# Reshaping a minibinder against an ExeA-like protein

A lone tyrosine sits in a loop of our target, an ExeA-like protein from Pseudomonadota, offering a ring to pack against and a hydroxyl for hydrogen bonds. The binder is an 88-residue miniprotein that meets this target with its first two helices.

Target sequence: MTGEKPVSAELVESVLSRQLDDLEPTLTRHGYRIKDLVEQFDARPTEIKALFSHALDPVRAAELRDKMLAAGLPI

Starting binder: SNEEEKKAMARIRFFGATPNAKRLMALAREAVKNGDKEAARYLIRIIKEAIKNLKNYGEEDPELKEMGKDFLKDLEEKVAYLEKILSQ

A model of the two together, with the target as the first chain:
């Protein structure tokens, strides 16, 4: 229904969006254990789960997404 | 031991993150090419944080630091170039 041209935000989101159904294996594959979350991402597992279910505060969600992306996680 | 584990984790994190850093750089170059300054500035900010992370991983293992030195130098130069274009 939308014939929208790619805009900067849509381009960024289309490439950055990832499905992270198996959070712990993804973190382990990239060298992060659960206990590393506090140090590297300033996050609790519940916050990460809320991020993927769109239940996290938008400002906090953006911070976590940016940090995870910068760490090389495919989100 | 703890020291060997830290080096192994640093290698995993480093080599896990380099493909994503390359992808983000390609996107940033495309955003600049298209004149999309907002997307370009966002991507450059993320890439700068990725560079910081890659350097930190390298501090755990001198061999890893040497292996990644040229990649990081190239990435830093590309960021500086894109920032210069955006400031014009």
């Amino acid at each position: 229904m939308t014939g929208e041209k790619p805009v900067s935000a849509e381009l960024v989101e289309s490439v950055l969006s990832r499905q992270l159904d198996d959070l712990e294996p993804t973190l382990t594959r990239h060298g992060y254990r659960i206990k590393d979350l506090v140090e590297q991402f300033d996050a609790r597992p519940t916050e990460i789960k809320a991020l993927f279910s769109h239940a996290l505060d938008p400002v906090r969600a953006a911070e976590l997404r940016d940090k995870m992306l910068a760490a090389g996680l495919p989100i | 031991s703890n020291e060997e584990e830290k080096k192994a984790m640093a290698r995993i994190r480093f080599f896990g993150a380099t493909p994503n850093a390359k992808r983000l750089m390609a996107l940033a170059r495309e955003a600049v090419k298209n004149g999309d300054k907002e997307a370009a500035r966002y991507l450059i900010r993320i890439i700068k944080e990725a560079i910081k992370n890659l350097k930190n991983y390298g501090e755990e293992d001198p061999e890893l630091k040497e292996m990644g030195k040229d990649f990081l130098k190239d990435l830093e130069e590309k960021v500086a170039y894109l920032e210069k274009i955006l400031s014009q």

No experiment stands behind these structures or outcomes; all are computed predictions. Each trial makes one replacement in the baseline, the best design so far. Target residues are always identified as such, and all others belong to the binder.

## Trial 1: Isoleucine in place of Asn20

Isoleucine here is predicted to make a poorer binder than the baseline. Asn20, in the first helix, hydrogen-bonds to the backbone of target Leu69 and rests against target Gly72. The variant cannot be placed reliably, but a hydrocarbon side chain cannot make that bond, a likely cost.

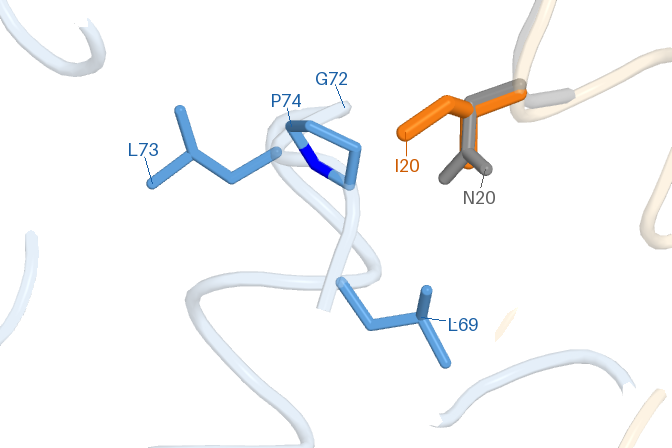
Isoleucine (orange) in place of Asn20 (gray), overlaid on the earlier pose, with target Leu69 and Gly72 in blue. In every panel, a dashed line is a polar contact in that particular model; the discussion ignores those that don't recur across predictions.

## Trial 2: Asparagine in place of Arg13

Asparagine far outperforms the baseline in the prediction and is carried forward. The first-helix arginine contacts target Gly31 and Tyr32 and forms a salt bridge with target Asp36. Asparagine instead hydrogen-bonds to target Tyr32 and Gln40. The binder shifts, moving Met9 from target Gly31 onto target Tyr32 and Asp36. The shorter, neutral side chain may allow a fit worth more than the salt bridge.

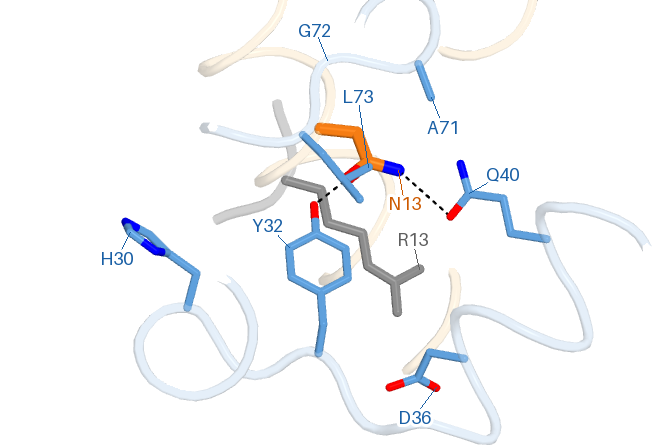
Asparagine in place of Arg13, with target Tyr32, Asp36 and Gln40.

## Trial 3: Phenylalanine in place of Gly16

The phenylalanine variant is expected to bind far less tightly than the baseline. Gly16, in the first helix, only grazes target Gly72, while the ring lies against target His30 and Pro74. Those added contacts do not explain the loss.

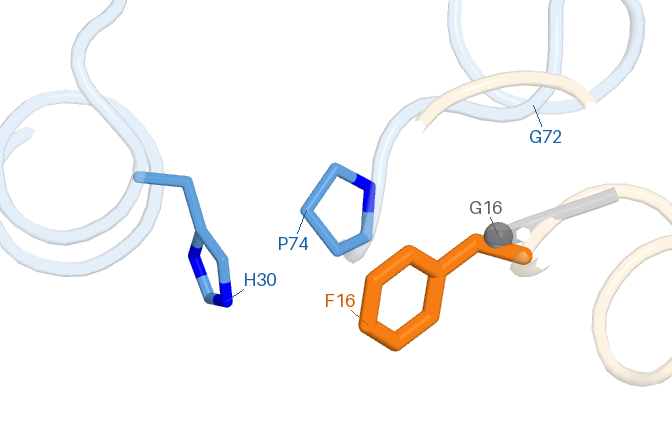
Phenylalanine in place of Gly16, with target His30, Gly72 and Pro74.

## Trial 4: Isoleucine in place of Thr18

The model says isoleucine strengthens the interface, so it joins the baseline. Neither residue touches the target consistently, and Met9 and Asn13 lose their respective contacts with target Asp36 and Gln40. The contacts leave the gain unexplained; perhaps isoleucine steadies the first helix.

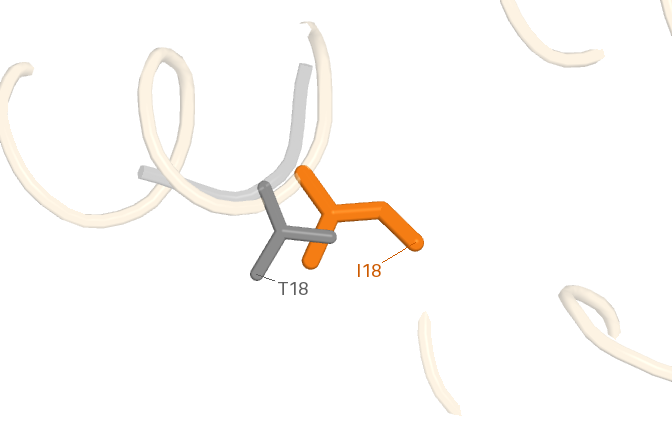
Isoleucine in place of Thr18, with no target residue nearby.

## Trial 5: Tyrosine in place of Ala17

Tyrosine is predicted to give a much poorer binder than the baseline. Ala17, in the first helix, brushes target Ala70, Ala71 and Gly72. The large ring gains no real packing there, although Met9 and Glu30 pick up contacts elsewhere. Space probably runs short where this target helix ends.

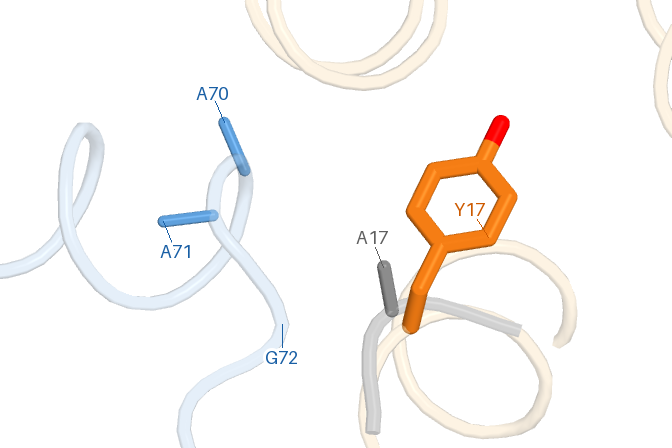
Tyrosine in place of Ala17, with target Ala70, Ala71 and Gly72.

## Trial 6: Leucine in place of Ala39

Leucine roughly matches the baseline in the prediction, so alanine stays. From the second helix, alanine touches target Ser8, while leucine also reaches target Val7, Ala9 and Val12. Broader contact need not make a better design.

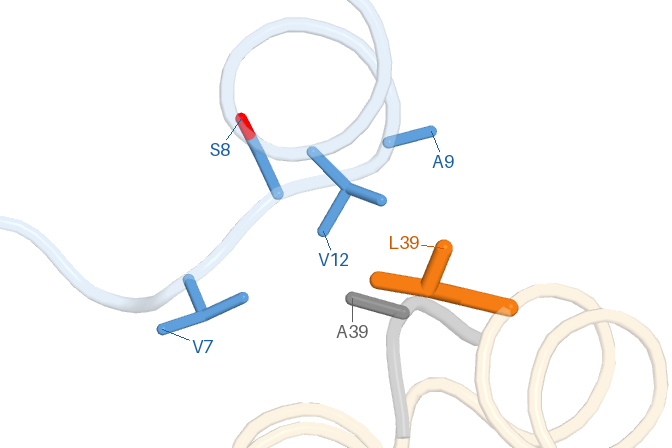
Leucine in place of Ala39, with target Val7, Ser8, Ala9 and Val12.

## Trial 7: Lysine in place of Arg45

The lysine variant is expected to bind about as well as the baseline and is not kept. In the starting design, this second-helix arginine pairs with target Asp66. Now neither side chain has a lasting target partner, which may be why the exchange matters little.

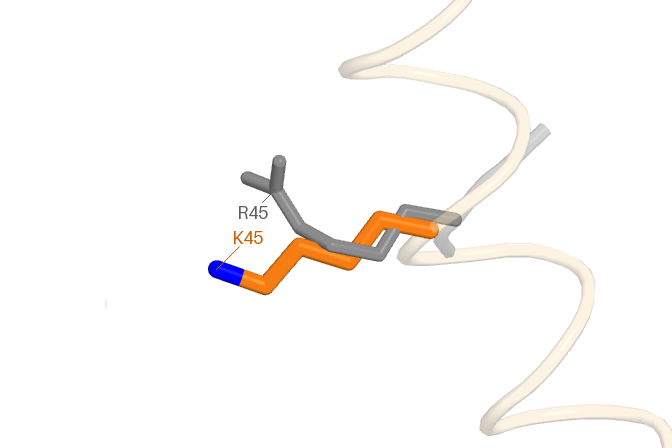
Lysine in place of Arg45, with no target residue nearby.

## Trial 8: Glutamine in place of Asn13

Glutamine strengthens the modelled interface and enters the baseline. It keeps the hydrogen bond to target Tyr32, regains the one to target Gln40 and packs against target Leu73. Lys6 also gains a salt bridge with target Glu39. One extra methylene plausibly lets the amide reach both of its partners.

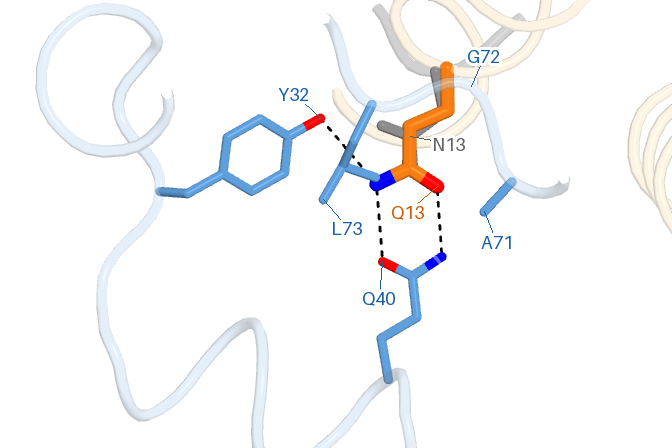
Glutamine in place of Asn13, with target Tyr32, Gln40 and Leu73.

## Trial 9: Glutamate in place of Gly16

Glutamate is predicted to leave the binder far poorer than the baseline. Where glycine skims target Gly72, glutamate hydrogen-bonds to target Tyr32. The binder shifts, Met9 loses its packing and Gln13 its hydrogen bond with that tyrosine, and the Lys6 salt bridge breaks. The new bond seems to displace a better arrangement, despite contacts gained elsewhere.

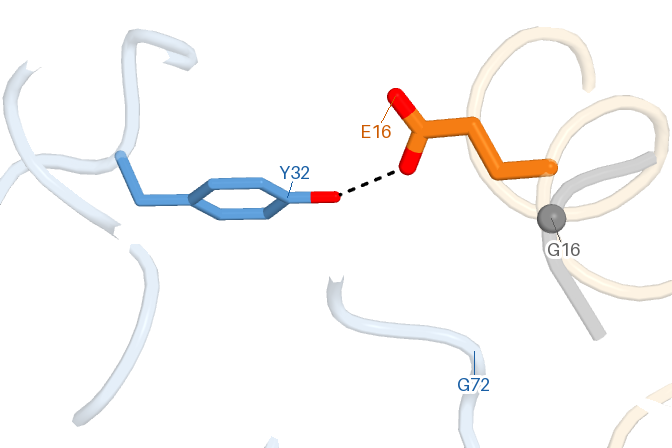
Glutamate in place of Gly16, with target Tyr32 and Gly72.

## Trial 10: Phenylalanine in place of Gly16, on the current baseline

This time phenylalanine is computed to be about level with the baseline, and glycine stays. The ring turns a glancing contact with target Gly72 into packing on target Gly72 and Pro74, without engaging target His30. The baseline has gained both Ile18 and Gln13 since trial 3, so the tolerance cannot be assigned to either alone.

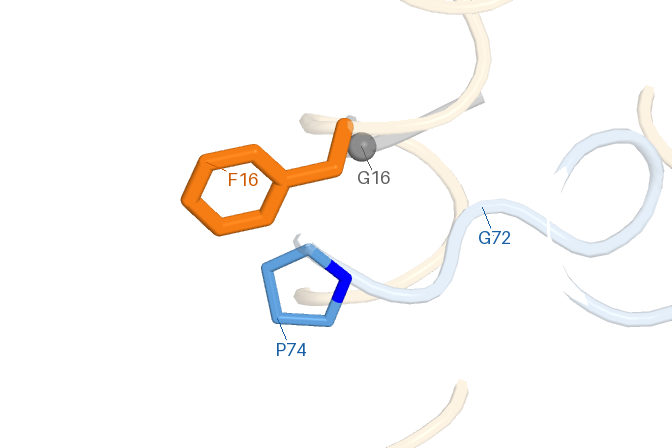
Phenylalanine in place of Gly16, with target Gly72 and Pro74.

## Trial 11: Isoleucine in place of Lys33

The isoleucine variant is expected to bind about as tightly as the baseline and is set aside. Neither side chain at this first-helix position holds a target contact, which fits the outcome.

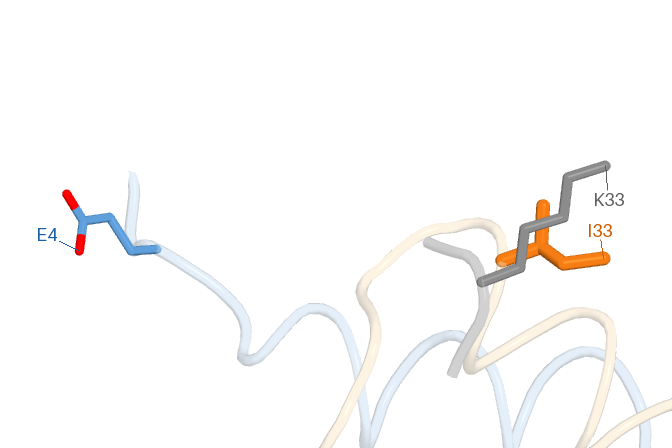
Isoleucine in place of Lys33, with target Glu4.

## Trial 12: Tyrosine in place of Ala50

The model says tyrosine greatly weakens the interface relative to the baseline. Ala50, in the second helix, sits against target Ala70. The variant has no dependable bound structure, so crowding by the ring is only a reasonable guess.

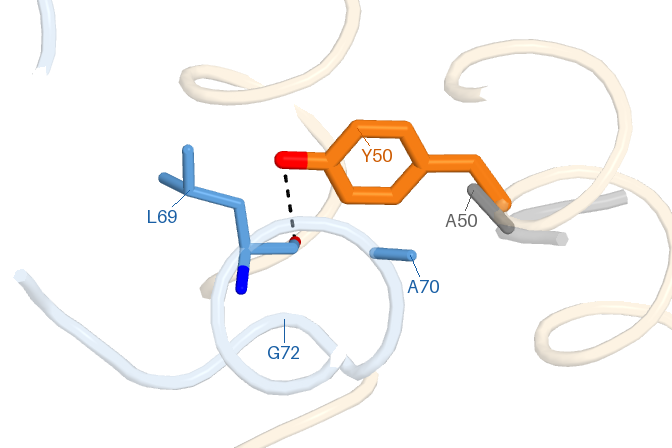
Tyrosine in place of Ala50, with target Leu69, Ala70 and Gly72.

## Trial 13: Valine in place of Ala50

Valine is predicted to leave binding essentially unchanged, so the baseline keeps alanine. Both rest against target Ala70. Together with the tyrosine result, this suggests room for a small branch but not a large ring.

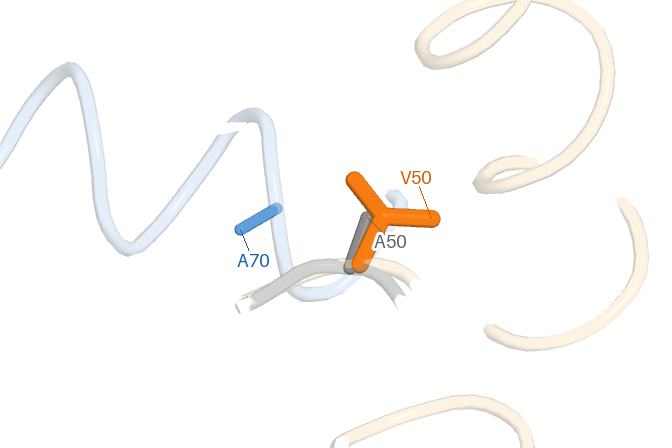
Valine in place of Ala50, with target Ala70.

## Trial 14: Glutamine in place of Arg29

Glutamine about equals the baseline in the prediction and is not adopted. Neither first-helix side chain engages the target steadily, and a new contact between Glu30 and target Val7 brings no evident benefit.

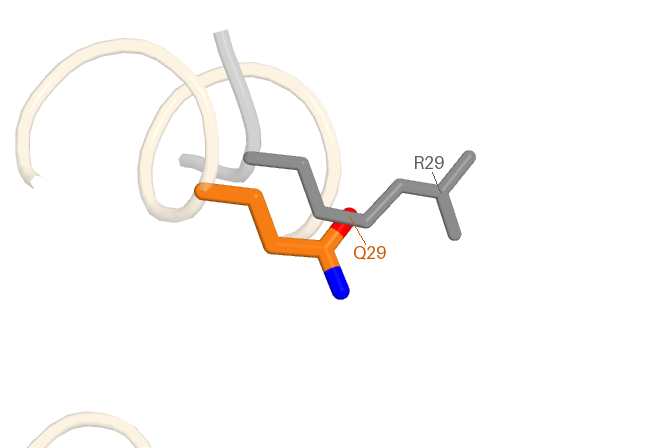
Glutamine in place of Arg29, with no target residue nearby.

## Trial 15: Leucine in place of Tyr57

The leucine variant is expected to bind less tightly than the baseline. Tyr57, in the second helix, hydrogen-bonds to the backbone of target Ala71. Leucine, shorter and lacking a hydroxyl, loses touch, and Arg23 also loses its bond to the backbone of target Ile75. The missing tyrosine bond is a plausible cause.

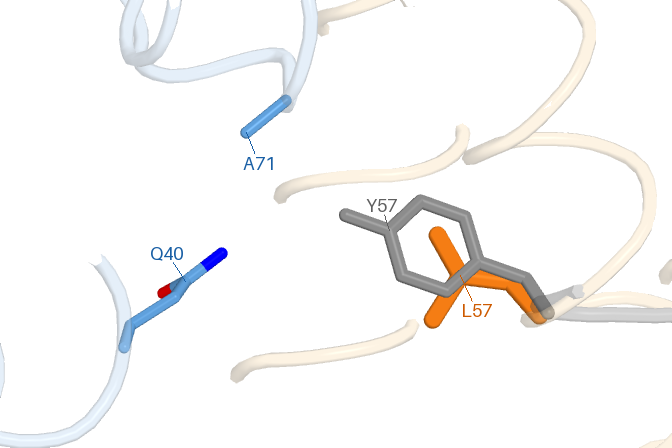
Leucine in place of Tyr57, with target Gln40 and Ala71.

## Trial 16: Asparagine in place of Ala17

Asparagine is predicted to make a far poorer binder than the baseline. Alanine lightly touches target Ala70 through Gly72, and the variant cannot be positioned with confidence. Since a modest amide and a large ring both fare badly, size is the likelier problem.

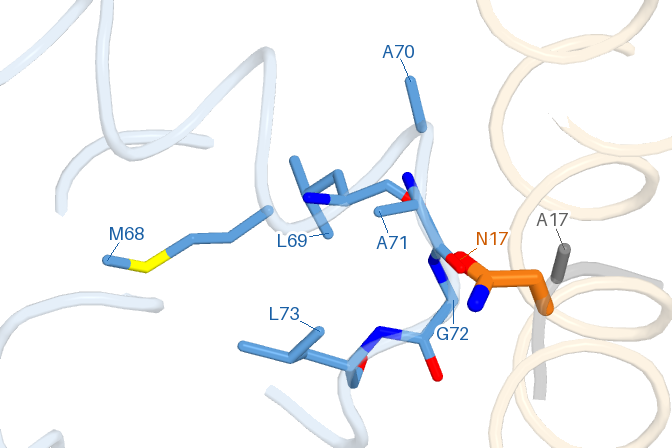
Asparagine in place of Ala17, overlaid on the earlier pose, with target Ala70, Ala71 and Gly72.

## Trial 17: Leucine in place of Arg23

Leucine is computed to perform much like the baseline, and arginine stays. The first-helix hydrogen bond to the backbone of target Ile75 gives way to faint contact with target Val15 and Gln19. Gln13 loses its bond to target Gln40, but new packing by Gln13 and Asn53 may compensate.

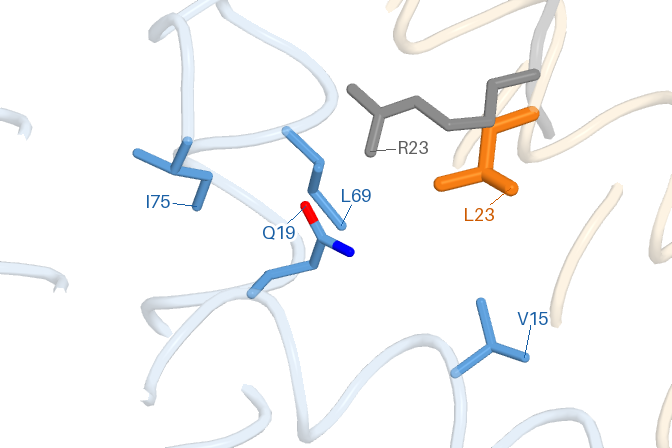
Leucine in place of Arg23, with target Val15, Gln19 and Ile75.

## The final design

The best design comes from trial 8, with glutamine in place of Arg13 and isoleucine in place of Thr18. It is predicted to bind far better than the start.

Final binder: SNEEEKKAMARIQFFGAIPNAKRLMALAREAVKNGDKEAARYLIRIIKEAIKNLKNYGEEDPELKEMGKDFLKDLEEKVAYLEKILSQ

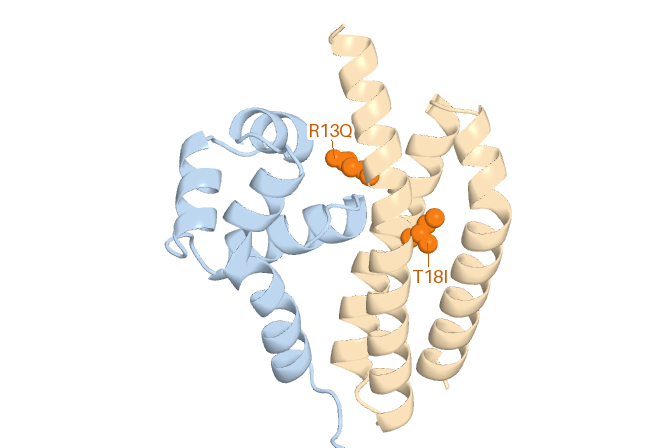
The final complex, with the target pale blue, the binder pale orange and the replaced side chains, Gln13 and Ile18, as orange spheres.

## What this target wants

The predictions favor a neutral amide at binder position 13, preferably glutamine, reaching target Tyr32 and Gln40 while Met9 packs against that tyrosine. They also favor side chains that hydrogen-bond to the target backbone from Leu69 to Leu73. Asn20 and Tyr57 do this and suffer from aliphatic replacement. Asn53 bonds there too, and Tyr42, Leu43 and Ile46 cover target Val12 and Asp66, though no trial tests these four. Isoleucine is preferred to threonine at position 18, apparently for indirect reasons.

Near target Ala70 and Gly72, the predictions favor small residues: alanine at binder position 17, and alanine or valine at 50. Glycine is the safest choice at 16, where glutamate is costly and phenylalanine depends on the surrounding sequence. Avoid bulk at these close approaches, and new contacts that disturb the arrangement around target Tyr32.